Biochemist: The target is a bacterial zinc ABC transporter substrate-binding protein, or possibly one domain of it: MYAATLSAIYDWLVALELPAVLLQPRGVDAHEVLLNVRMVQRAAQARRVIAVGGGLESYLPILERALGSRCPPIMRLTVHLQPPPHDLHIWLDLAYARQSCTWLMRWAQMDGLATRAVRPAWRRVQLLFRHLEVRRDVLRSHLQGKYYLAQHDAYRPLTRSLGMQSLGSLQPDEEQSPSLPRLKHLLEQARRVPLVGVLSAAPGGIAATVARHLGVPMIIADTLEQPVPERDYFQRYAALLTALQRLAR

The starting minibinder has 71 residues: SDDDIDASLNAALASLISQMPEFPNGPKLVALFKKNGYLDPDSDDPEEGKPNIKPEDYGKALEQLLTIIMD

Modelled complex:
């Protein structure tokens, strides 16, 4: 049994037919999760905790302290992937996501969980990633060298894989108000570059008005950070790529 | 929900408006918003005036603000 700190990790484990539980509560971003008793109980029963690390799950030090010598190994994906500093949304980069699944398979083999059912699941997961990568590459052919703004920029792992550059966040923290000097600066930069759109995870804030002012679309771009019923990581990533096609038009 | 969207946009607007008195074109915007009824025309204390903007006008008010800061 592996305990996943994030719904994307949980979905990868399930797709690989590996036994998994999710620690992340519904409706809560991974970096906002507060430790509770159920999470401690689930982690204590796990063979491994699979985490992003790098400070994304702020509760991990508290979990380790609460479990002490009983704490299972915590596998921090960022240790193996070594993303750029502060680019913790690694599940949005398909290369990191695929490499993460390779590490999940290695740990499953070490733990004796790589049954006969896991081998055809591994092949299927590889095909799912290849399908998404083909779609990503088509989109990259249109977006390479383009710029975007974000309401709150969680998208750098994805947009870097598309050859795009971020001008920054309109609102760097979801609870902080935008700054007038920063807003003016971002608008000035936007005039000097091939800006194709404004990305936001939700319709709130100033993103839609800024996009209209700059004459570009505002895209609701799912960050895949919260659990969503009935849709897995692969389905949601495909929908995200579809949403981003509007930037290429 | 629509109420959450309106609350988020109203909060952003209120914060941006409170910064305007110290911004280079800020007095121009404050005067425009007083004329439009978005700010109390009789308030002498820029730190105590909270905006009075109907949800239907949030977009228009923000567009005016963006235009003036870029002037």
């Amino acid at each position: 049994m592996y305990a996943a700190t994030l719904s994307a990790i949980y979905d990868w484990l399930v797709a690989l037919e590996l036994p998994a539980v999710l620690l992340q509560p519904r409706g809560v971003d991974a970096h906002e999760v507060l430790l509770n008793v159920r999470m401690v109980q689930r982690a204590a029963q796990a063979r491994r905790v699979i985490a992003v690390g790098g400070g994304l799950e702020s509760y991990l030090p508290i979990l380790e302290r609460a479990l002490g010598s009983r704490c299972p190994p915590i596998m921090r994906l960022t240790v193996h992937l070594q993303p750029p500093p502060h680019d913790l949304h690694i599940w949005l980069d398909l290369a990191y996501a695929r490499q993460s699944c390779t590490w999940l398979m290695r740990w499953a083999q070490m733990d004796g969980l790589a049954t006969r059912a896991v081998r055809p699941a591994w092949r299927r997961v590889q095909l799912l990633f290849r399908h998404l990568e083909v779609r990503r590459d088509v989109l990259r052919s249109h977006l390479q060298g383009k710029y975007y703004l974000a309401q709150h920029d969680a998208y750098r792992p994805l947009t870097r894989s598309l050859g795009m550059q971020s001008l920054g966040s309109l609102q760097p923290d979801e609870e902080q108000s935008p700054s007038l000097p920063r807003l003016k600066h971002l608008l000035e930069q936007a005039r000097r570059v091939p800006l194709v759109g404004v990305l936001s995870a939700a319709p709130g804030g100033i993103a839609a008005t800024v996009a209209r002012h700059l004459g570009v679309p505002m895209i609701i771009a799912d960050t895949l950070e919260q659990p969503v019923p009935e849709r897995d990581y692969f389905q949601r990533y495909a929908a995200l790529l579809t949403a981003l096609q509007r930037l290429a038009r | 929900s629509d109420d959450d969207i309106d609350a988020s946009l109203n909060a952003a607007l209120a914060s941006l408006i409170s910064q305007m008195p110290e911004f280079p074109n800020g007095p121009k915007l404050v005067a425009l918003f007083k004329k439009n009824g978005y700010l109390d025309p009789d308030s002498d204390d820029p730190e105590e005036g909270k905006p009075n903007i109907k949800p239907e006008d949030y977009g228009k008010a923000l567009e005016q603000l963006l235009t003036i800061i870029m002037d």

Where do they meet?

Structural biologist: Every structure and outcome here is computed, with no binding measurements behind it. The site spans two target stretches, S177 to R191 and P203 to H213, each a loop running into a helix. The binder, whose residues carry the lower numbers, covers them with helix 1, helix 3 and the loop residue F23. Each step is compared with the template, meaning the best design so far.

Biochemist: Does the variant with A12N and Q19L outperform the template at binding?

Structural biologist: No, it is predicted to underperform. On helix 1, A12 only grazes the target, while Q19 rests on target L180 and hydrogen-bonds to the backbone of P178 and L180. Leucine cannot make those side-chain bonds, which may matter, but the variant has no reliable placement and neither swap is isolated.

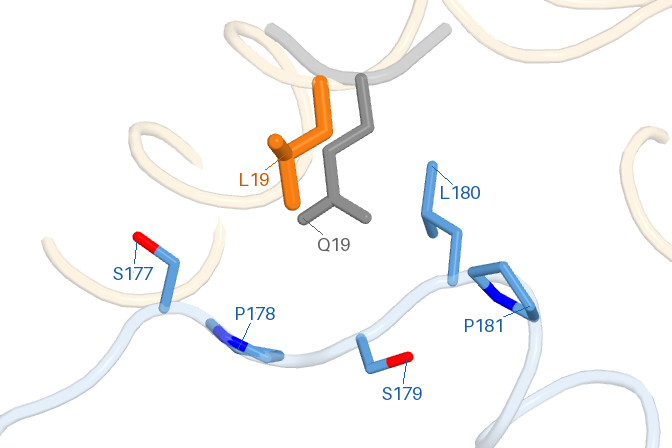
Q19L beside target P178 and L180, with the old side chain gray, the new one orange and target residues blue. Each close-up shows one of several predicted models, with close polar atoms joined by dashes; a bond that most other predictions lack is treated as absent in the text.

Biochemist: Do L62Q and L66Q make a better or a worse binder?

Structural biologist: A worse one, as modelled. Both leucines sit on helix 3, L62 against target I206 and T209, and L66 among L183, T209, V210 and H213. Where the glutamines settle is uncertain, but polar amides probably suit this largely nonpolar surface poorly.

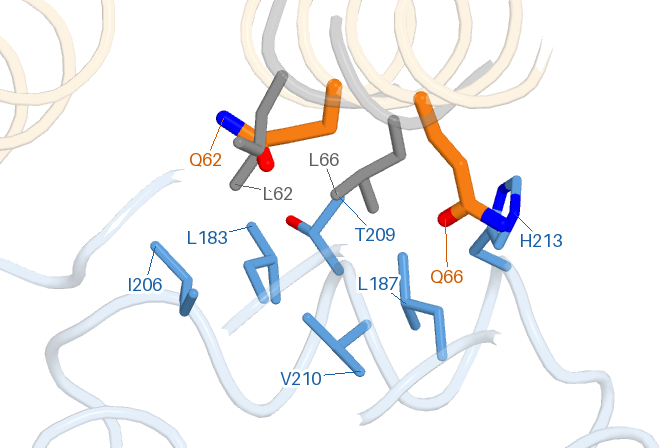
L62Q and L66Q overlaid on the template pose, near target L183, I206 and V210.

Biochemist: With S8Q and L62Y, is binding tightened or loosened?

Structural biologist: Loosened, by the look of the prediction. S8 on helix 1 hydrogen-bonds to the backbone of target G205, close to where L62 meets I206. Both replacements are larger and might crowd this region, though no dependable structure emerges to show it.

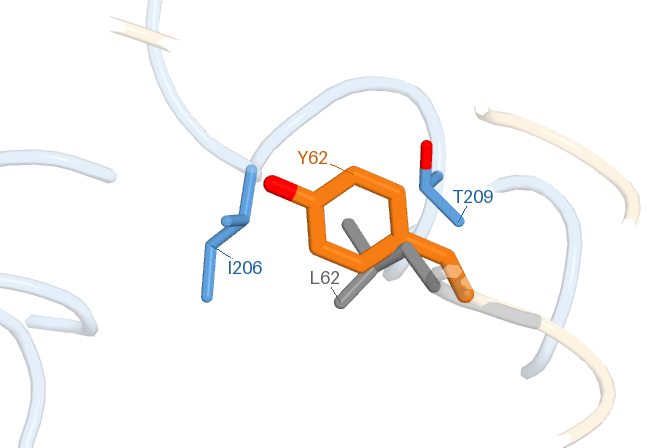
L62Y overlaid on the template pose, beside target I206 and T209.

Biochemist: Does pairing S15L with L66Y beat the template?

Structural biologist: No, it is expected to fall short, and its position on the target is unclear. Helix 1 loses the hydroxyl that bonds to target S177, while a bulky ring replaces the leucine nestled against L183 and V210. Either could be responsible.

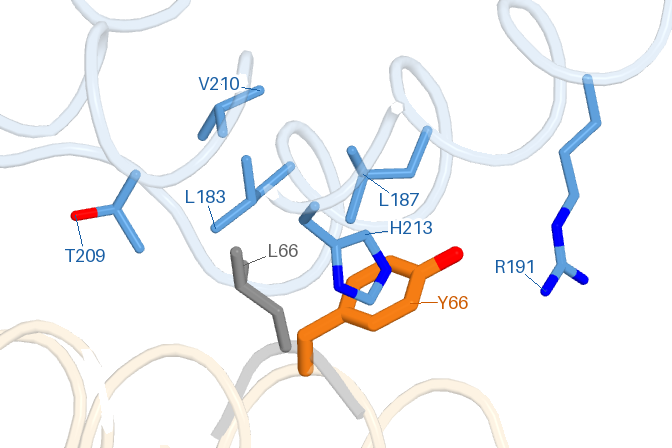
L66Y overlaid on the template pose, among target L183, V210 and H213.

Biochemist: How would you assess M70Y alone, better or worse?

Structural biologist: Worse, according to the prediction. M70, at the end of helix 3, lies along target K184, L187, E188 and R191. A rigid ring may fit that mostly charged patch less easily than flexible methionine, although the tyrosine's contacts cannot be assigned.

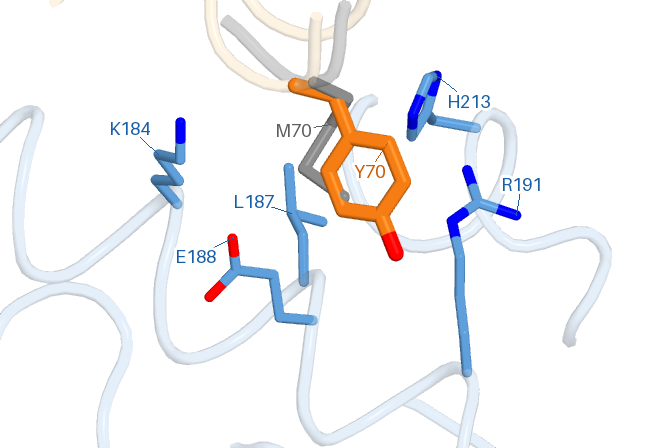
M70Y beside target K184, L187, E188 and R191.

Biochemist: Do F23Y and L66A tighten or loosen binding?

Structural biologist: They are predicted to loosen it. F23 leans on target L180, P181 and K184, and tyrosine adds a hydroxyl there. Alanine removes most of the side chain that L66 extends toward L183 and V210. Lost packing is plausible, but the modelled complex is too uncertain to confirm it.

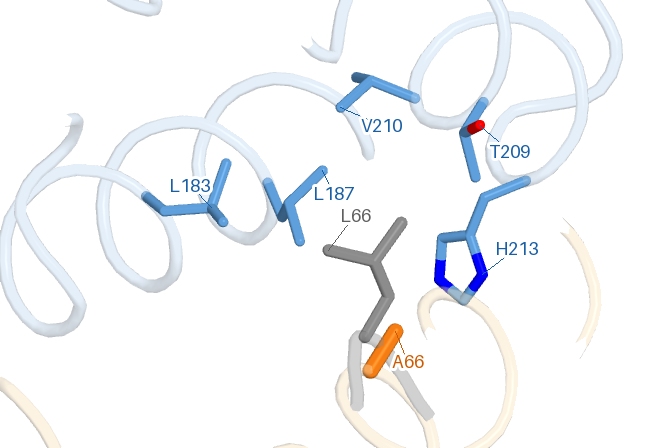
L66A overlaid on the template pose, near target L183, T209 and V210.

Biochemist: Does the variant with G59E and M70E outperform the template?

Structural biologist: Yes, by a wide predicted margin. On helix 3, G59 hardly reaches the target, whereas E59 forms a salt bridge with R212. E70 keeps methionine's contact with target L187, makes a salt bridge with R191 and hydrogen-bonds to H213. Binder L66 and I69 also gain packing against L187. Matching acids to the target's arginines probably helps, though the credit belongs to the pair. Both swaps enter the template.

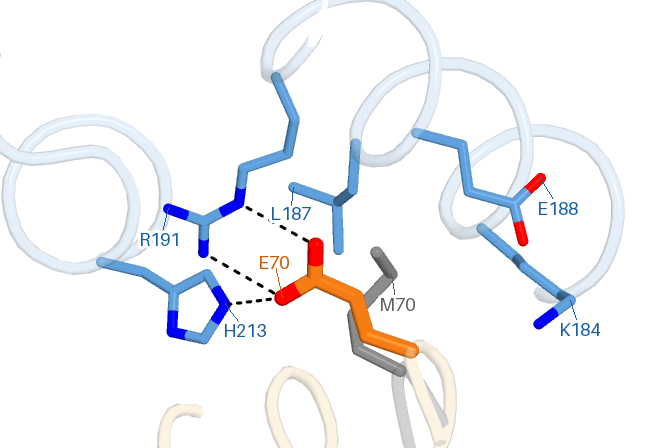
M70E beside target L187, R191 and H213.

Biochemist: Is the binder better or worse with I69A and E70K?

Structural biologist: Far worse in the prediction, with no trustworthy arrangement. I69 on helix 3 contacts target L180, L183, K184 and L187, a spread alanine cannot cover. Lysine at 70 brings a positive charge to the position facing R191, so repulsion may compound lost packing.

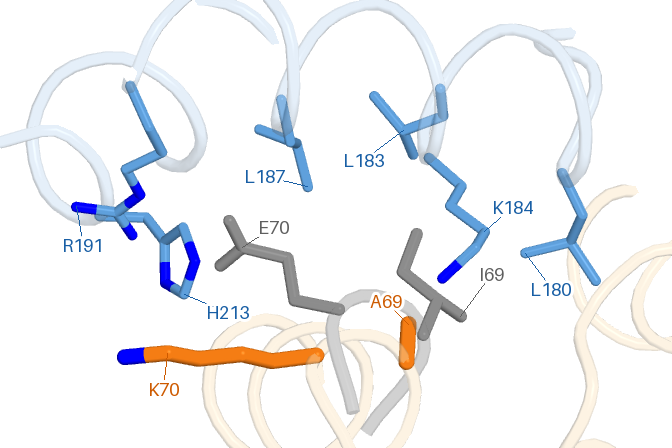
I69A and E70K overlaid on the template pose, near target L183, L187 and R191.

Biochemist: With A12Q and L66K, is the hold tighter or looser?

Structural biologist: Much looser, as computed. In this template A12 sits against target P178, where glutamine may lack room. Lysine at 66 would put a charge among target L183, L187 and V210, which is usually costly. Both explanations are inferences, since the variant cannot be placed reliably.

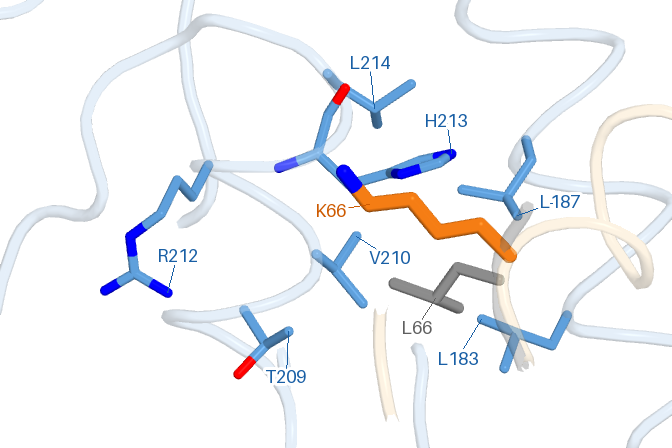
L66K overlaid on the template pose, among target L183, L187 and V210.

Biochemist: Do L66N and E70F together outdo the template?

Structural biologist: No, they are predicted to do far worse. Asparagine is shorter and more polar than the leucine it replaces, and phenylalanine cannot reproduce E70's bonds to target R191 and H213. The new contacts are unresolved, but helix 3 presumably gives up both nonpolar packing and charge pairing.

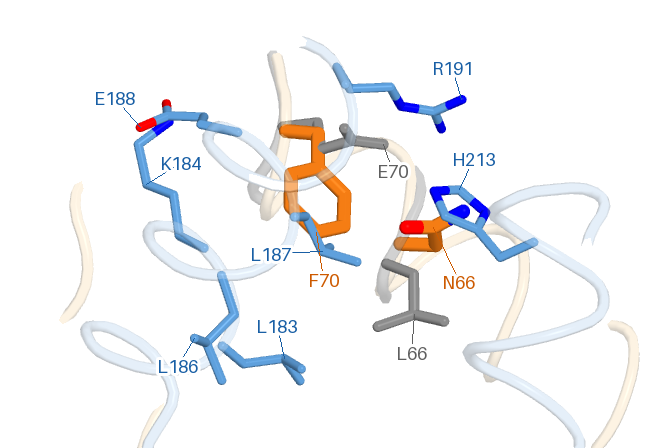
L66N and E70F overlaid on the template pose, near target L187, R191 and H213.

Biochemist: Does E63W turn this into a better or a worse binder?

Structural biologist: A much worse one, by prediction. E63 on helix 3 pairs with target R212 in the starting design, but in this template it touches and hydrogen-bonds to H213. Tryptophan lies against R212 and H213 without that bond, and binder S15 gains packing on S177. These contacts alone don't explain so large a drop.

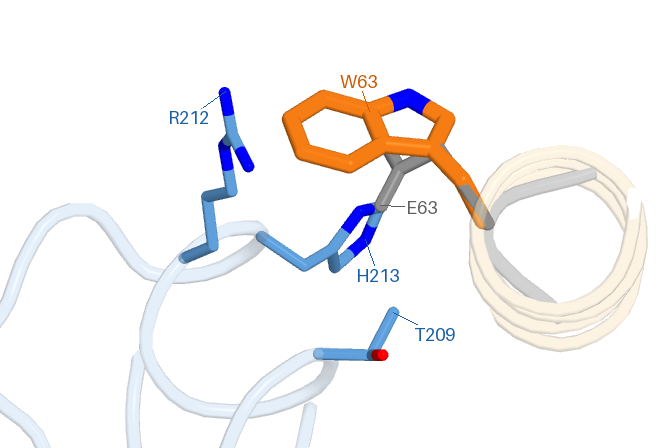
E63W beside target T209, R212 and H213.

Biochemist: With T67S and I69V, is binding tightened or loosened?

Structural biologist: Seemingly neither, in the model, so the template stays. Position 67 on helix 3 only brushes target H213 with either residue. Valine retains I69's packing and backbone hydrogen bond with K184, but loses L180, L183 and L187. Some of isoleucine's reach appears dispensable, at least in this pairing.

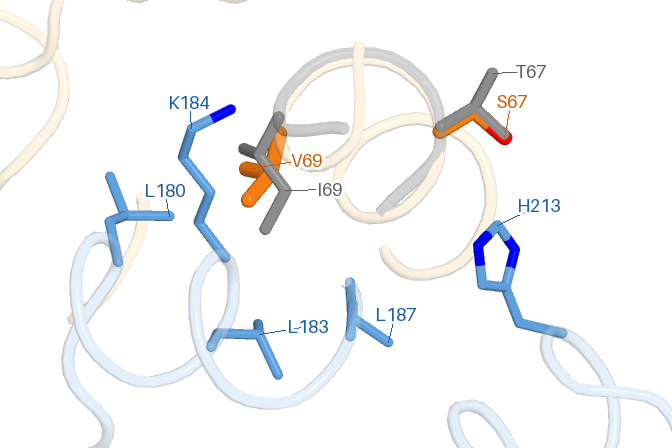
T67S and I69V near target L183, K184, L187 and H213.

Biochemist: Does the variant with L16H and I69A outperform the template?

Structural biologist: No, it is expected to underperform badly, and no clear binding mode emerges. L16 on helix 1 fits against target P178, L180 and L183, and I69 shares those leucines. A polar ring on one side and a shortened side chain on the other may undermine the same hydrophobic cluster.

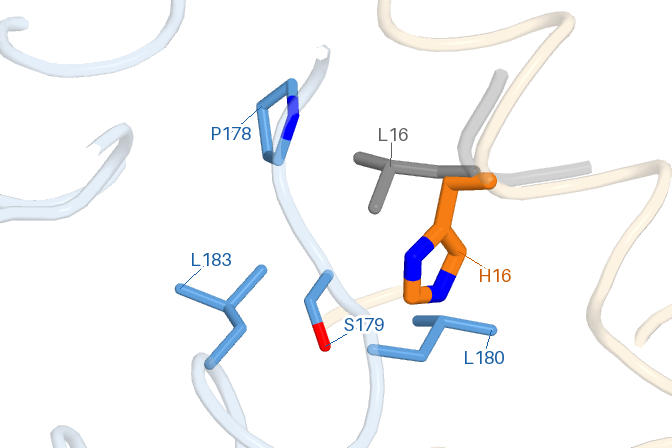
L16H overlaid on the template pose, beside target P178, L180 and L183.

Biochemist: What about L62Y with T67N, better or worse?

Structural biologist: Far worse, as modelled. Yet tyrosine meets target I206 and T209 as leucine does, and asparagine at 67 stays at the fringe of H213. The contacts leave this result unexplained.

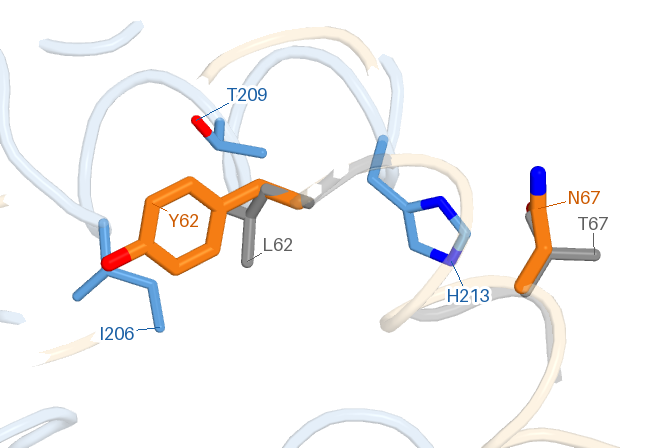
L62Y and T67N beside target I206, T209 and H213.

Biochemist: Do F23R and E70L strengthen or weaken binding?

Structural biologist: They weaken predicted binding greatly, leaving the binder's placement in doubt. Arginine replaces the ring on target L180 and P181 and could bring positive charge near K184. Leucine at 70 might still reach L187, but it cannot bond to R191 or H213 as glutamate does.

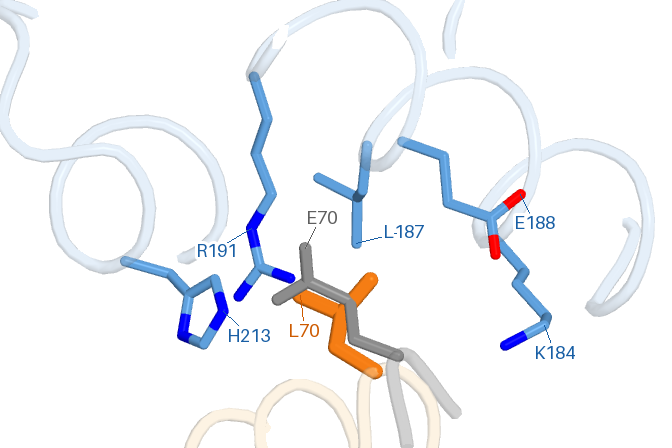
E70L beside target L187, R191 and H213.

Biochemist: Does E63S outperform the template?

Structural biologist: No, they are predicted to perform alike, and E63 stays. Serine loses the hydrogen bond to target H213 and scarcely reaches it, while binder E59 gains a hydrogen bond to T209. E63's bond thus seems dispensable or replaceable, suggesting that tryptophan's trouble here has more to do with bulk.

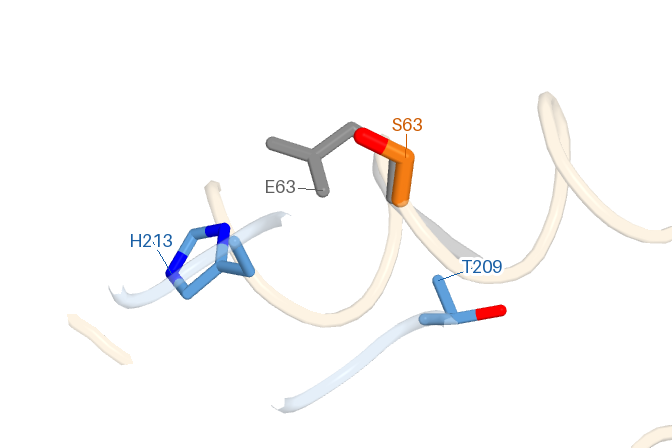
E63S beside target T209 and H213.

Biochemist: Would you judge the L65I variant a better or a worse binder?

Structural biologist: A better one in the prediction, so the swap joins the template. L65 on helix 3 presses on target L180, which isoleucine only skims. Binder E59 gains packing against R212, while L66 loses L183 and I69 loses L180. Isoleucine branches closer to the backbone and may shift how the helix sits, but the contacts give no clear reason for the gain.

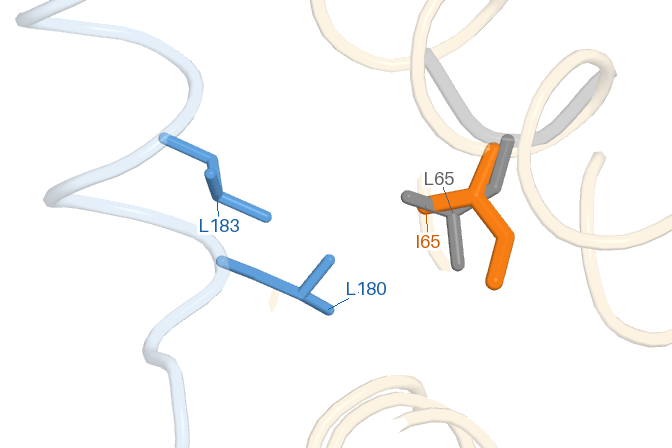
L65I near target L180 and L183.

Biochemist: With M20F and D71Q, is binding tightened or loosened?

Structural biologist: Tightened, going by the model, and both swaps are kept. M20 on helix 1 makes only glancing contact with target L180 in the template, whereas phenylalanine settles against it. At the binder's tail, D71 has no lasting contact and glutamine just grazes K184. Better coverage of L180 is a plausible reason, though removing a negative charge may also contribute.

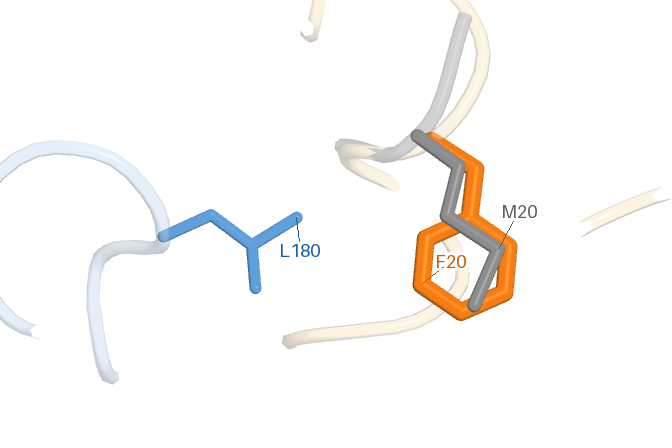
M20F beside target L180.

Biochemist: Which design ranks highest overall?

Structural biologist: The one carrying M20F, G59E, L65I, M70E and D71Q. It is predicted to bind far better than the start, with a confidently modelled interface. Its sequence is: SDDDIDASLNAALASLISQFPEFPNGPKLVALFKKNGYLDPDSDDPEEGKPNIKPEDYEKALEQILTIIEQ

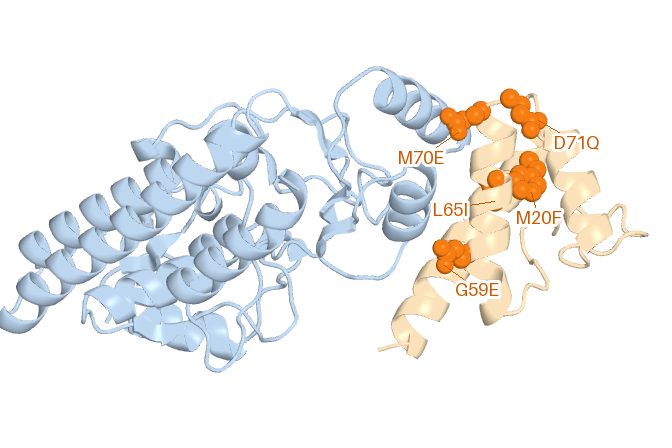
The whole final complex, with the target pale blue, the binder pale orange and side chains that differ from the start as orange spheres.

Biochemist: So what does this target want from a binder?

Structural biologist: The predictions favor a nonpolar center bordered by polar partners. Binder L16, F20 and F23 gather around target L180. On helix 3, L62 covers target I206 and T209, L66 sits among L183, L187 and V210, and I69 meets L183, K184 and L187. Isoleucine is preferred to leucine at 65, despite little direct contact.

Around that center, they favor glutamates at 59 and 70, taken together, facing target R212 and R191. The best design also keeps S8, S15 and Q19, whose polar side chains hydrogen-bond to the target's loops.

As for what to avoid, every variant replacing L66 ranks lower, whether the new residue is small, polar, charged or aromatic. So do those with glutamine or tyrosine at 62, alanine at 69, or a replacement for E70. All of these involve paired swaps, so individual blame is uncertain. Single swaps argue directly against tryptophan at 63 and tyrosine at 70. Serine at 63 is tolerated, as is valine at 69 alongside serine at 67, so the predictions leave room for some trimming while the central leucines and the acids facing the arginines stay in place.